The target is the damage-inducible protein DinB.

Target sequence: MKTLAAQVITPEDLLKHWQGHRALTRRVIELFPEKDFFEFSIGGMRTFSKMADELLAIAVPGLKGIVTKEVKAFSEEASEKLIFKAQYLEKWDEATAEINKYWEKLSIEDFNENFNLFGQYEFPVIQNILYFIDNEVHHRGQGYVYLRALGIEPPFFWERQ

Starting binder sequence: GREFTLERAEEFRDLYDEYEELGGRDPDVQGRLARFLEENAQDARNSTDPEARRAFFEQSGAMLREAPASQGELRAALLAARRLA

Backbone model:
């Protein structure tokens, strides 16, 4: 017998939530001085540019894999090396548009199906998507600490609606 | 002329870092940026390295959108780069 299905959040509201977070992460990228974005770190952690590299390598390729049902190994080795912050902002905006494009191809049923993310992480699609969001928020939090250490006030956390 | 490579685009970034550190107001750094743009824009346009080409024109485009009108020589170089893009 099938158990009761419950809807906690609609796909539309989940996308709105995610895009709000992405806008805040974009403002964090904007606030870094050019040199610090590429060179500053604390305690042997990565620079924010390397964290941004990871974020760009996960969300869109992961979502693309989900909607096309194609499994590809994770790679941060991009065909493009980004050496200016302006390029990161452009890629971030392209990714925002690509997320919307791929999101339109998801059905409600897809969220409960398993997908082998990057060939190593087999979870329901909803868990993969939450990982994309959680990972971004985690690293944005590290960016907040970096900005504070540089004497720069980070954006207000709720300025994402 | 030499191929405009990503290494050459990294020289652009070093100049931009100095420009930004000095608040974008140092006339010597502005002049060096203008000359770099003038000397390299055609080679960047013709480059077979798409990463180097994108780096050059995305950054110079961003600078043009943000540059004050009073940055004459640098602004002229940025406008010339946009015309090649």
């Amino acid at each position: 017998m099938k158990t009761l299905a419950a809807q906690v959040i609609t796909p539309e509201d989940l996308l709105k939530h995610w895009q709000g977070h992405r806008a805040l992460t974009r403002r964090v990228i904007e606030l870094f001085p050019e040199k610090d974005f590429f060179e500053f770190s604390i305690g042997g952690m990565r620079t924010f540019s390397k964290m941004a590299d990871e974020l760009l390598a996960i969300a869109v390729p992961g979502l693309k894999g989900i909607v096309t049902k194609e499994v590809k190994a994770f790679s941060e080795e991009a065909s493009e090396k980004l050496i200016f912050k302006a390029q990161y902002l452009e890629k971030w905006d392209e990714a925002t548009a690509e997320i919307n494009k791929y999101w339109e191809k998801l059905s409600i049923e897809d969220f409960n199906e398993n997908f082998n993310l990057f060939g190593q992480y087999e979870f329901p699609v909803i868990q993969n998507i939450l990982y994309f969001i959680d990972n971004e928020v985690h690293h944005r939090g590290q960016g907040y600490v970096y900005l504070r250490a540089l004497g720069i006030e980070p954006p207000f956390f709720w300025e994402r609606q | 002329g030499r191929e405009f490579t990503l290494e050459r685009a990294e020289e652009f970034r070093d100049l931009y870092d100095e420009y930004e550190e000095l608040g974008g107001r140092d006339p010597d750094v502005q002049g060096r940026l203008a000359r770099f743009l003038e000397e390299n824009a055609q080679d960047a346009r013709n480059s077979t390295d798409p990463e180097a080409r994108r780096a050059f024109f995305e950054q110079s485009g961003a600078m043009l959108r943000e540059a004050p009108a009073s940055q004459g020589e640098l602004r002229a170089a940025l406008l010339a780069a946009r015309r090649l893009a």

All structures and changes in binding described here come from prediction, not measurement.

## Mutant 1: position 9

The first mutant has tyrosine in place of Ala9, a residue in the binder's first helix that only grazes the target's Ile83 and Phe84. Introduced into the starting design, the swap produces a predicted loss in binding. No reliable bound structure emerges, but the ring may be too large for the space beside these residues.

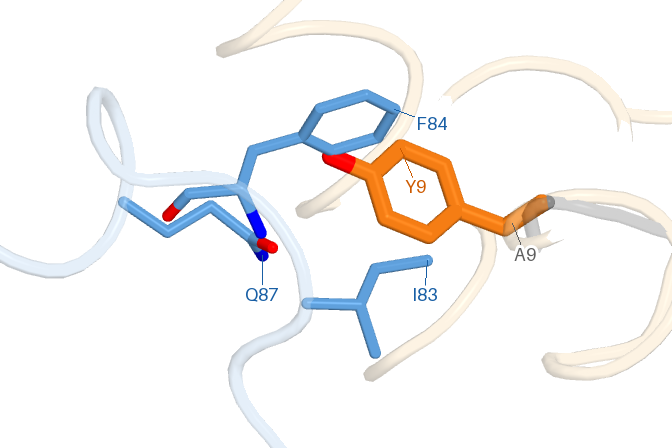
Tyrosine (orange) in place of Ala9 (gray), overlaid on the earlier design's pose, with target residues Ile83, Phe84 and Gln87 (blue). Throughout, dashed lines are the polar contacts of just the one model drawn; a bond that most other predictions lack is treated as absent in the text.

## Mutant 2: position 13

Glutamine goes in place of Arg13, which lies in the first helix against the target's Phe38 and Phe84. The computed verdict on this mutant is detrimental. Its placement on the target is uncertain, though the shorter glutamine plausibly covers less of the two aromatic rings.

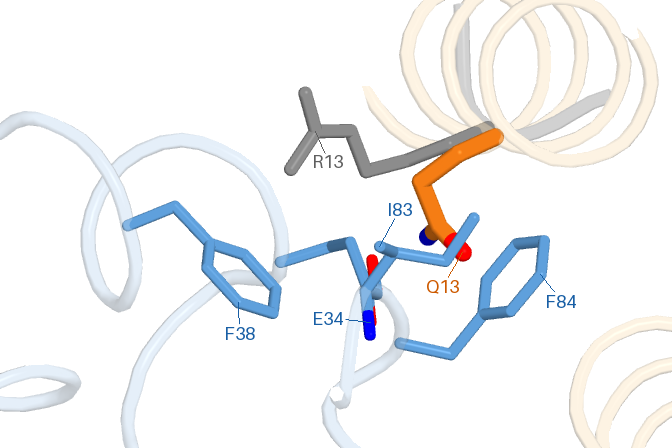
Glutamine in place of Arg13, overlaid on the earlier pose, with target residues Glu34, Phe38, Ile83 and Phe84.

## Mutant 3: position 20

This mutant carries glutamine in place of Glu20, a first-helix residue hydrogen-bonded to the backbone of the target's Glu34. Its predicted grip is about as tight as before, and the swap is not kept. Gln20 only brushes Glu34, while the binder's Arg13 gains contact with the target's Ile83. The charge and hydrogen bond appear dispensable, although the added contact may offset their loss.

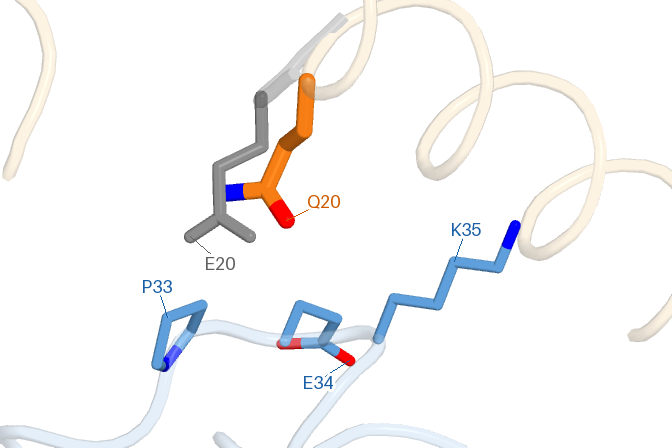
Glutamine in place of Glu20, with target residues Pro33, Glu34 and Lys35.

## Mutant 4: position 55

In the binder's third helix, valine goes in place of Ala55, whose methyl group rests on the target's Ile83 and Phe84. The swap is predicted to make the binder less sticky toward the target. The complex cannot be modelled with confidence; branched valine may crowd a close fit, and it also favors helices less than alanine does.

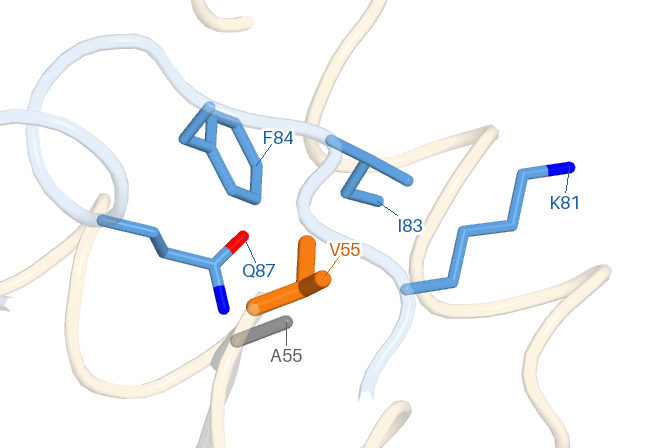
Valine in place of Ala55, overlaid on the earlier pose, with target residues Lys81, Ile83, Phe84 and Gln87.

## Mutant 5: position 20

Phenylalanine in place of Glu20 puts an aromatic ring where the binder hydrogen-bonds to the backbone of the target's Glu34. Predicted binding deteriorates relative to the best design so far, still the starting sequence. No dependable pose results. Since glutamine gives up the same bond at no net cost, the ring's bulk or hydrophobicity is the likelier cause.

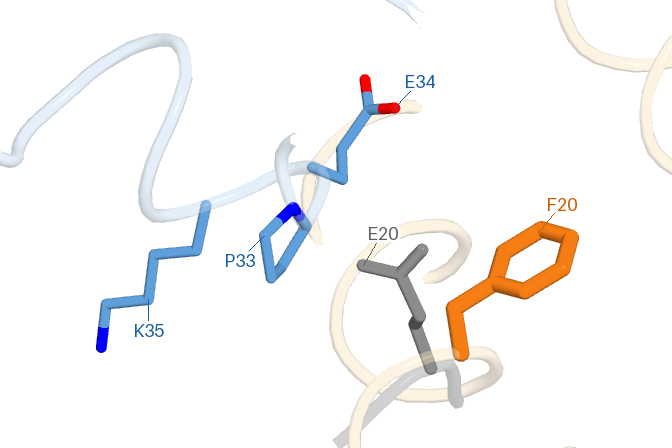
Phenylalanine in place of Glu20, overlaid on the earlier pose, with target residues Pro33, Glu34 and Lys35.

## Mutant 6: position 20

Tyrosine in place of Glu20 brings a hydroxyl-bearing ring to the same spot beside the target's Glu34 backbone. The swap produces a loss in computed binding. The bound arrangement is again uncertain, but the two aromatic mutants together suggest that a large ring fits poorly here, with or without a polar tip.

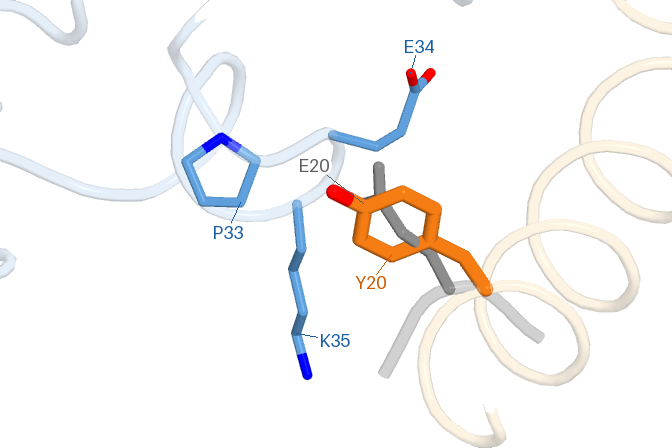
Tyrosine in place of Glu20, with target residues Pro33, Glu34 and Lys35.

## Mutant 7: position 55

Glutamine in place of Ala55 lengthens the binder side chain that meets the target's Ile83 and Phe84. The prediction rates this swap detrimental and leaves the binder's position unresolved. With both polar glutamine and nonpolar valine disfavored, size probably matters more than polarity.

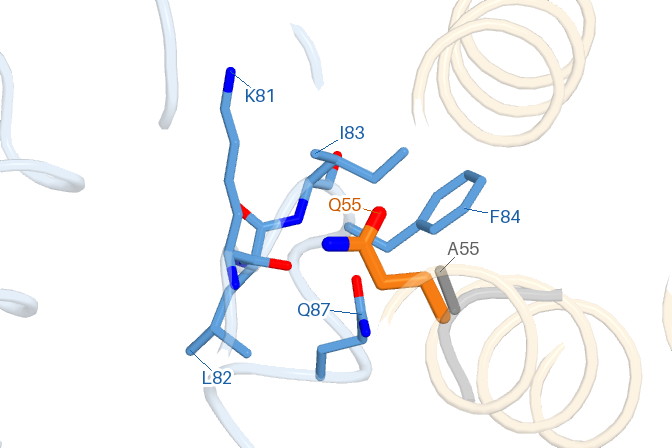
Glutamine in place of Ala55, overlaid on the earlier pose, with target residues Lys81, Leu82, Ile83, Phe84 and Gln87.

## Mutant 8: position 58

Valine goes in place of Glu58, a third-helix residue lying against Gln87 and Glu90 on a target helix. The mutant's predicted grip is far tighter than before, and it becomes the best design so far. Val58 keeps both contacts and adds the target's Ala86. The gain probably reflects better nonpolar packing and the removal of a negative charge near Glu90.

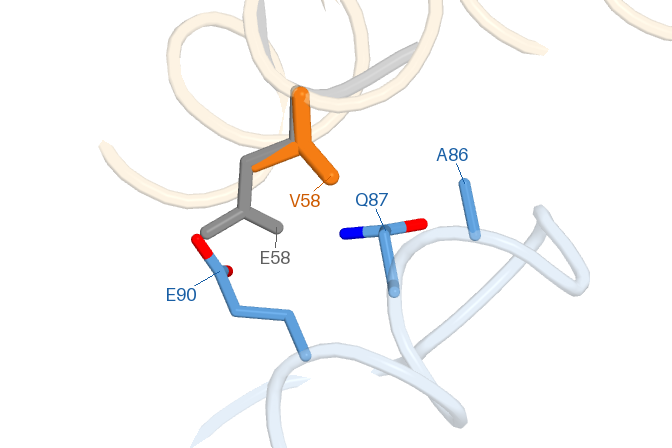
Valine in place of Glu58, with target residues Ala86, Gln87 and Glu90.

## Mutant 9: position 62

With Val58 carried forward, glutamine goes in place of Ala62, a third-helix residue that scarcely reaches the target's Ala86. The swap renders the binder less sticky in the prediction and is dropped. Gln62 does rest against Ala86, so the contacts alone do not explain the loss.

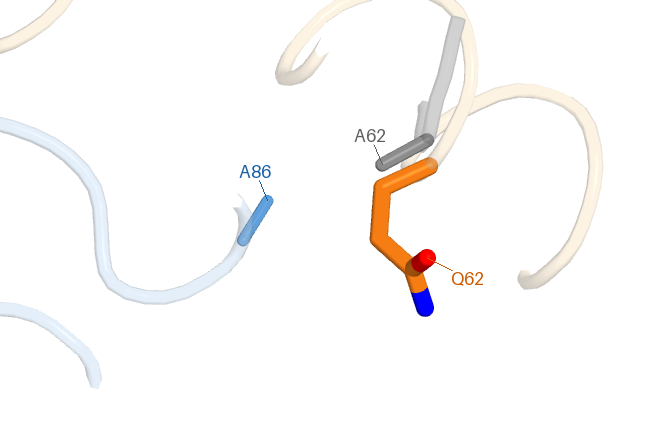
Glutamine in place of Ala62, with target residue Ala86.

## Mutant 10: position 17

This mutant has isoleucine in place of Asp17, whose negative charge on the first helix sits close to that of the target's Glu34. Predicted binding improves greatly over the best design so far, and the swap is kept alongside Val58. Ile17 nestles against the target's Glu34 and Lys35. It likely relieves charge repulsion while offering a nonpolar surface to the carbon portions of both side chains.

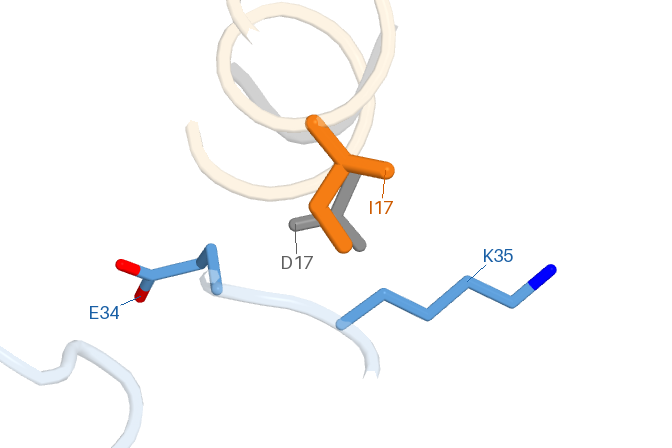
Isoleucine in place of Asp17, with target residues Glu34 and Lys35.

## Mutant 11: position 51

Phenylalanine goes in place of Glu51, a third-helix residue that touches Glu80 and hydrogen-bonds to the backbone of Lys81 in a target loop. Introduced into the best design so far, it produces essentially no net change in predicted binding and is not retained. Phe51 lies against the target's Ser79 and Glu80 without the hydrogen bond. Either the new packing compensates or the bond contributes little.

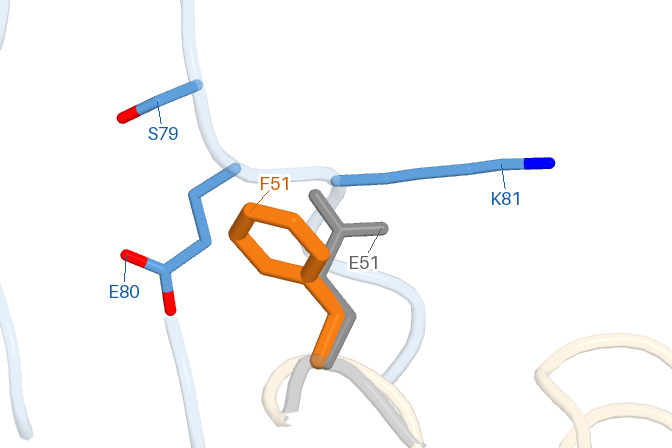
Phenylalanine in place of Glu51, with target residues Ser79, Glu80 and Lys81.

## Mutant 12: position 6

Phenylalanine in place of Leu6 enlarges a first-helix side chain that contacts the target's Lys81 and Ile83. The computed effect is inconsequential, so leucine stays. Phe6 meets the same partners, but the binder's Glu10 loses its salt bridge to Lys81, and its Glu51 loses contact with the target's Glu80 and the Lys81 backbone. The binder's Glu20 also sits near the like charge of the target's Glu34. Any benefit from the ring may be cancelled by these shifts.

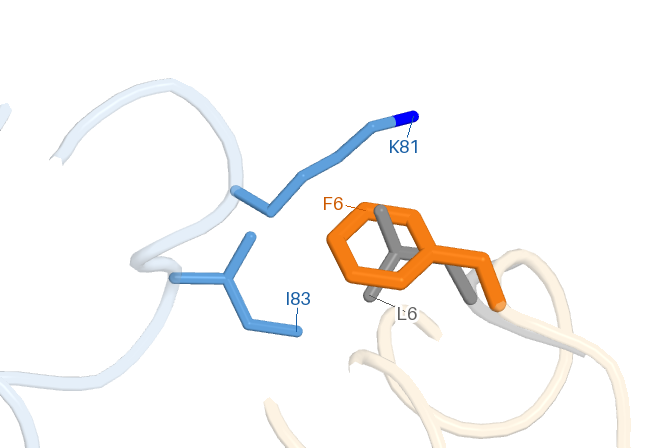
Phenylalanine in place of Leu6, with target residues Lys81 and Ile83.

## Mutant 13: position 13

Leucine goes in place of the binder's Arg13, which now spans the target's Phe38, Ile83 and Phe84 and hydrogen-bonds to the Ile83 backbone. The modelled grip is far looser than before, and arginine stays. Leu13 touches only the target's Glu34 and Phe84, and the binder's Leu6 loses contact with Ile83. Like glutamine, leucine probably lacks the reach to bridge this site as arginine does.

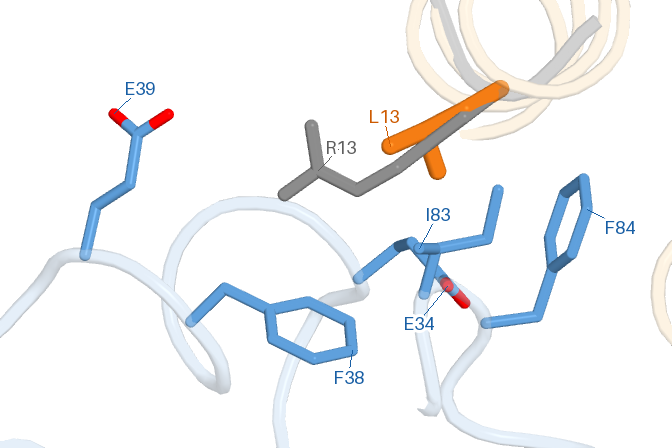
Leucine in place of Arg13, with target residues Glu34, Phe38, Glu39, Ile83 and Phe84.

## Mutant 14: position 17

Valine in place of Ile17 trims one carbon from the binder side chain resting on the target's Glu34 and Lys35. The binder is predicted to be about as sticky as before, so isoleucine remains. Val17 keeps both contacts, suggesting that uncharged, nonpolar character matters more than exact size.

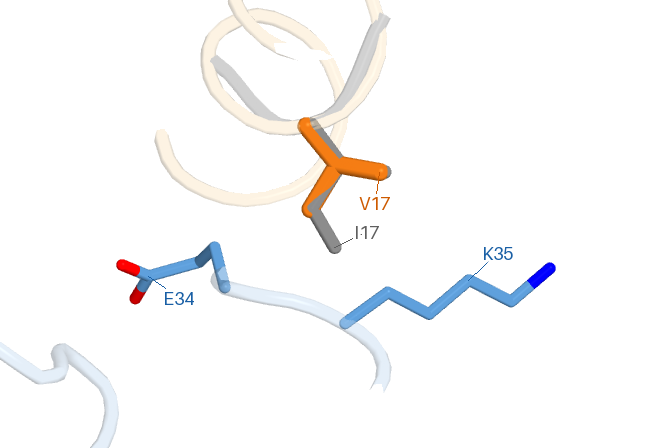
Valine in place of Ile17, with target residues Glu34 and Lys35.

## Mutant 15: position 51

Alanine in place of Glu51 removes most of the binder side chain that meets the target's Glu80 and bonds to the Lys81 backbone. Predicted binding holds steady against the best design so far, and the swap is not adopted. Ala51 retains only the Glu80 contact. Since both alanine and phenylalanine are tolerated, the hydrogen bond probably adds little.

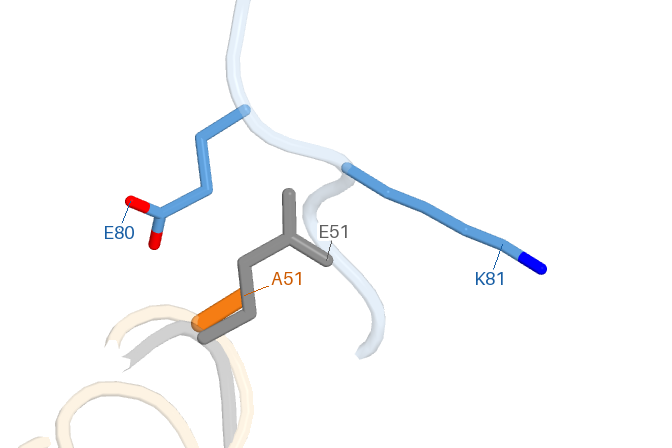
Alanine in place of Glu51, with target residues Glu80 and Lys81.

## The best design overall

Mutant 10 ranks best, with isoleucine in place of Asp17 and valine in place of Glu58. It is predicted to bind far better than the starting design, and its interface is modelled with confidence.

Final sequence: GREFTLERAEEFRDLYIEYEELGGRDPDVQGRLARFLEENAQDARNSTDPEARRAFFVQSGAMLREAPASQGELRAALLAARRLA

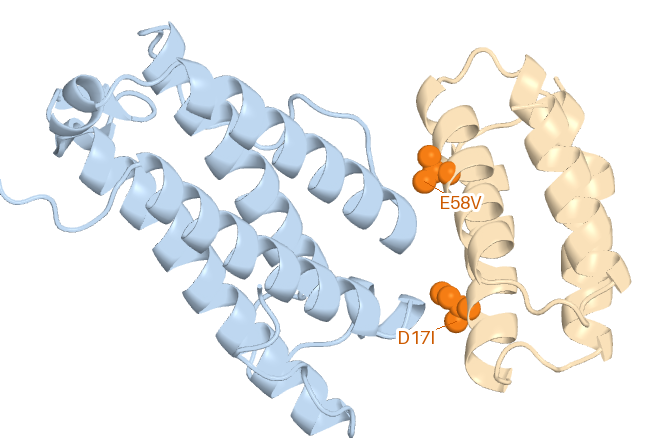
The whole final complex, with the target pale blue, the binder pale orange and the changed side chains, Ile17 and Val58, as orange spheres.

## What the target wants from a binder

The predictions favor a binder whose first and third helices both meet the target loop bearing Ile83 and Phe84. There they prefer a long arginine at binder position 13, reaching the target's Phe38 and the Ile83 backbone, and a small alanine at position 55. Beside the target's acidic residues, they favor branched nonpolar side chains: isoleucine or valine at position 17, facing Glu34 and Lys35, and valine at position 58, facing Ala86, Gln87 and Glu90.

The binder's Phe12 and Gln59 also contact the target's Phe84, its Tyr16 contacts Glu34, and its Glu10 and Arg54 form salt bridges with Lys81 and Glu80, respectively, though no mutant tests these positions. Binder position 51 tolerates very different side chains, position 6 accepts leucine or phenylalanine, and position 20 accepts glutamate or glutamine.

The predictions argue against acidic residues at binder positions 17 and 58, shorter replacements for Arg13, larger residues at 55, aromatic rings at 20, tyrosine at 9 and glutamine at 62.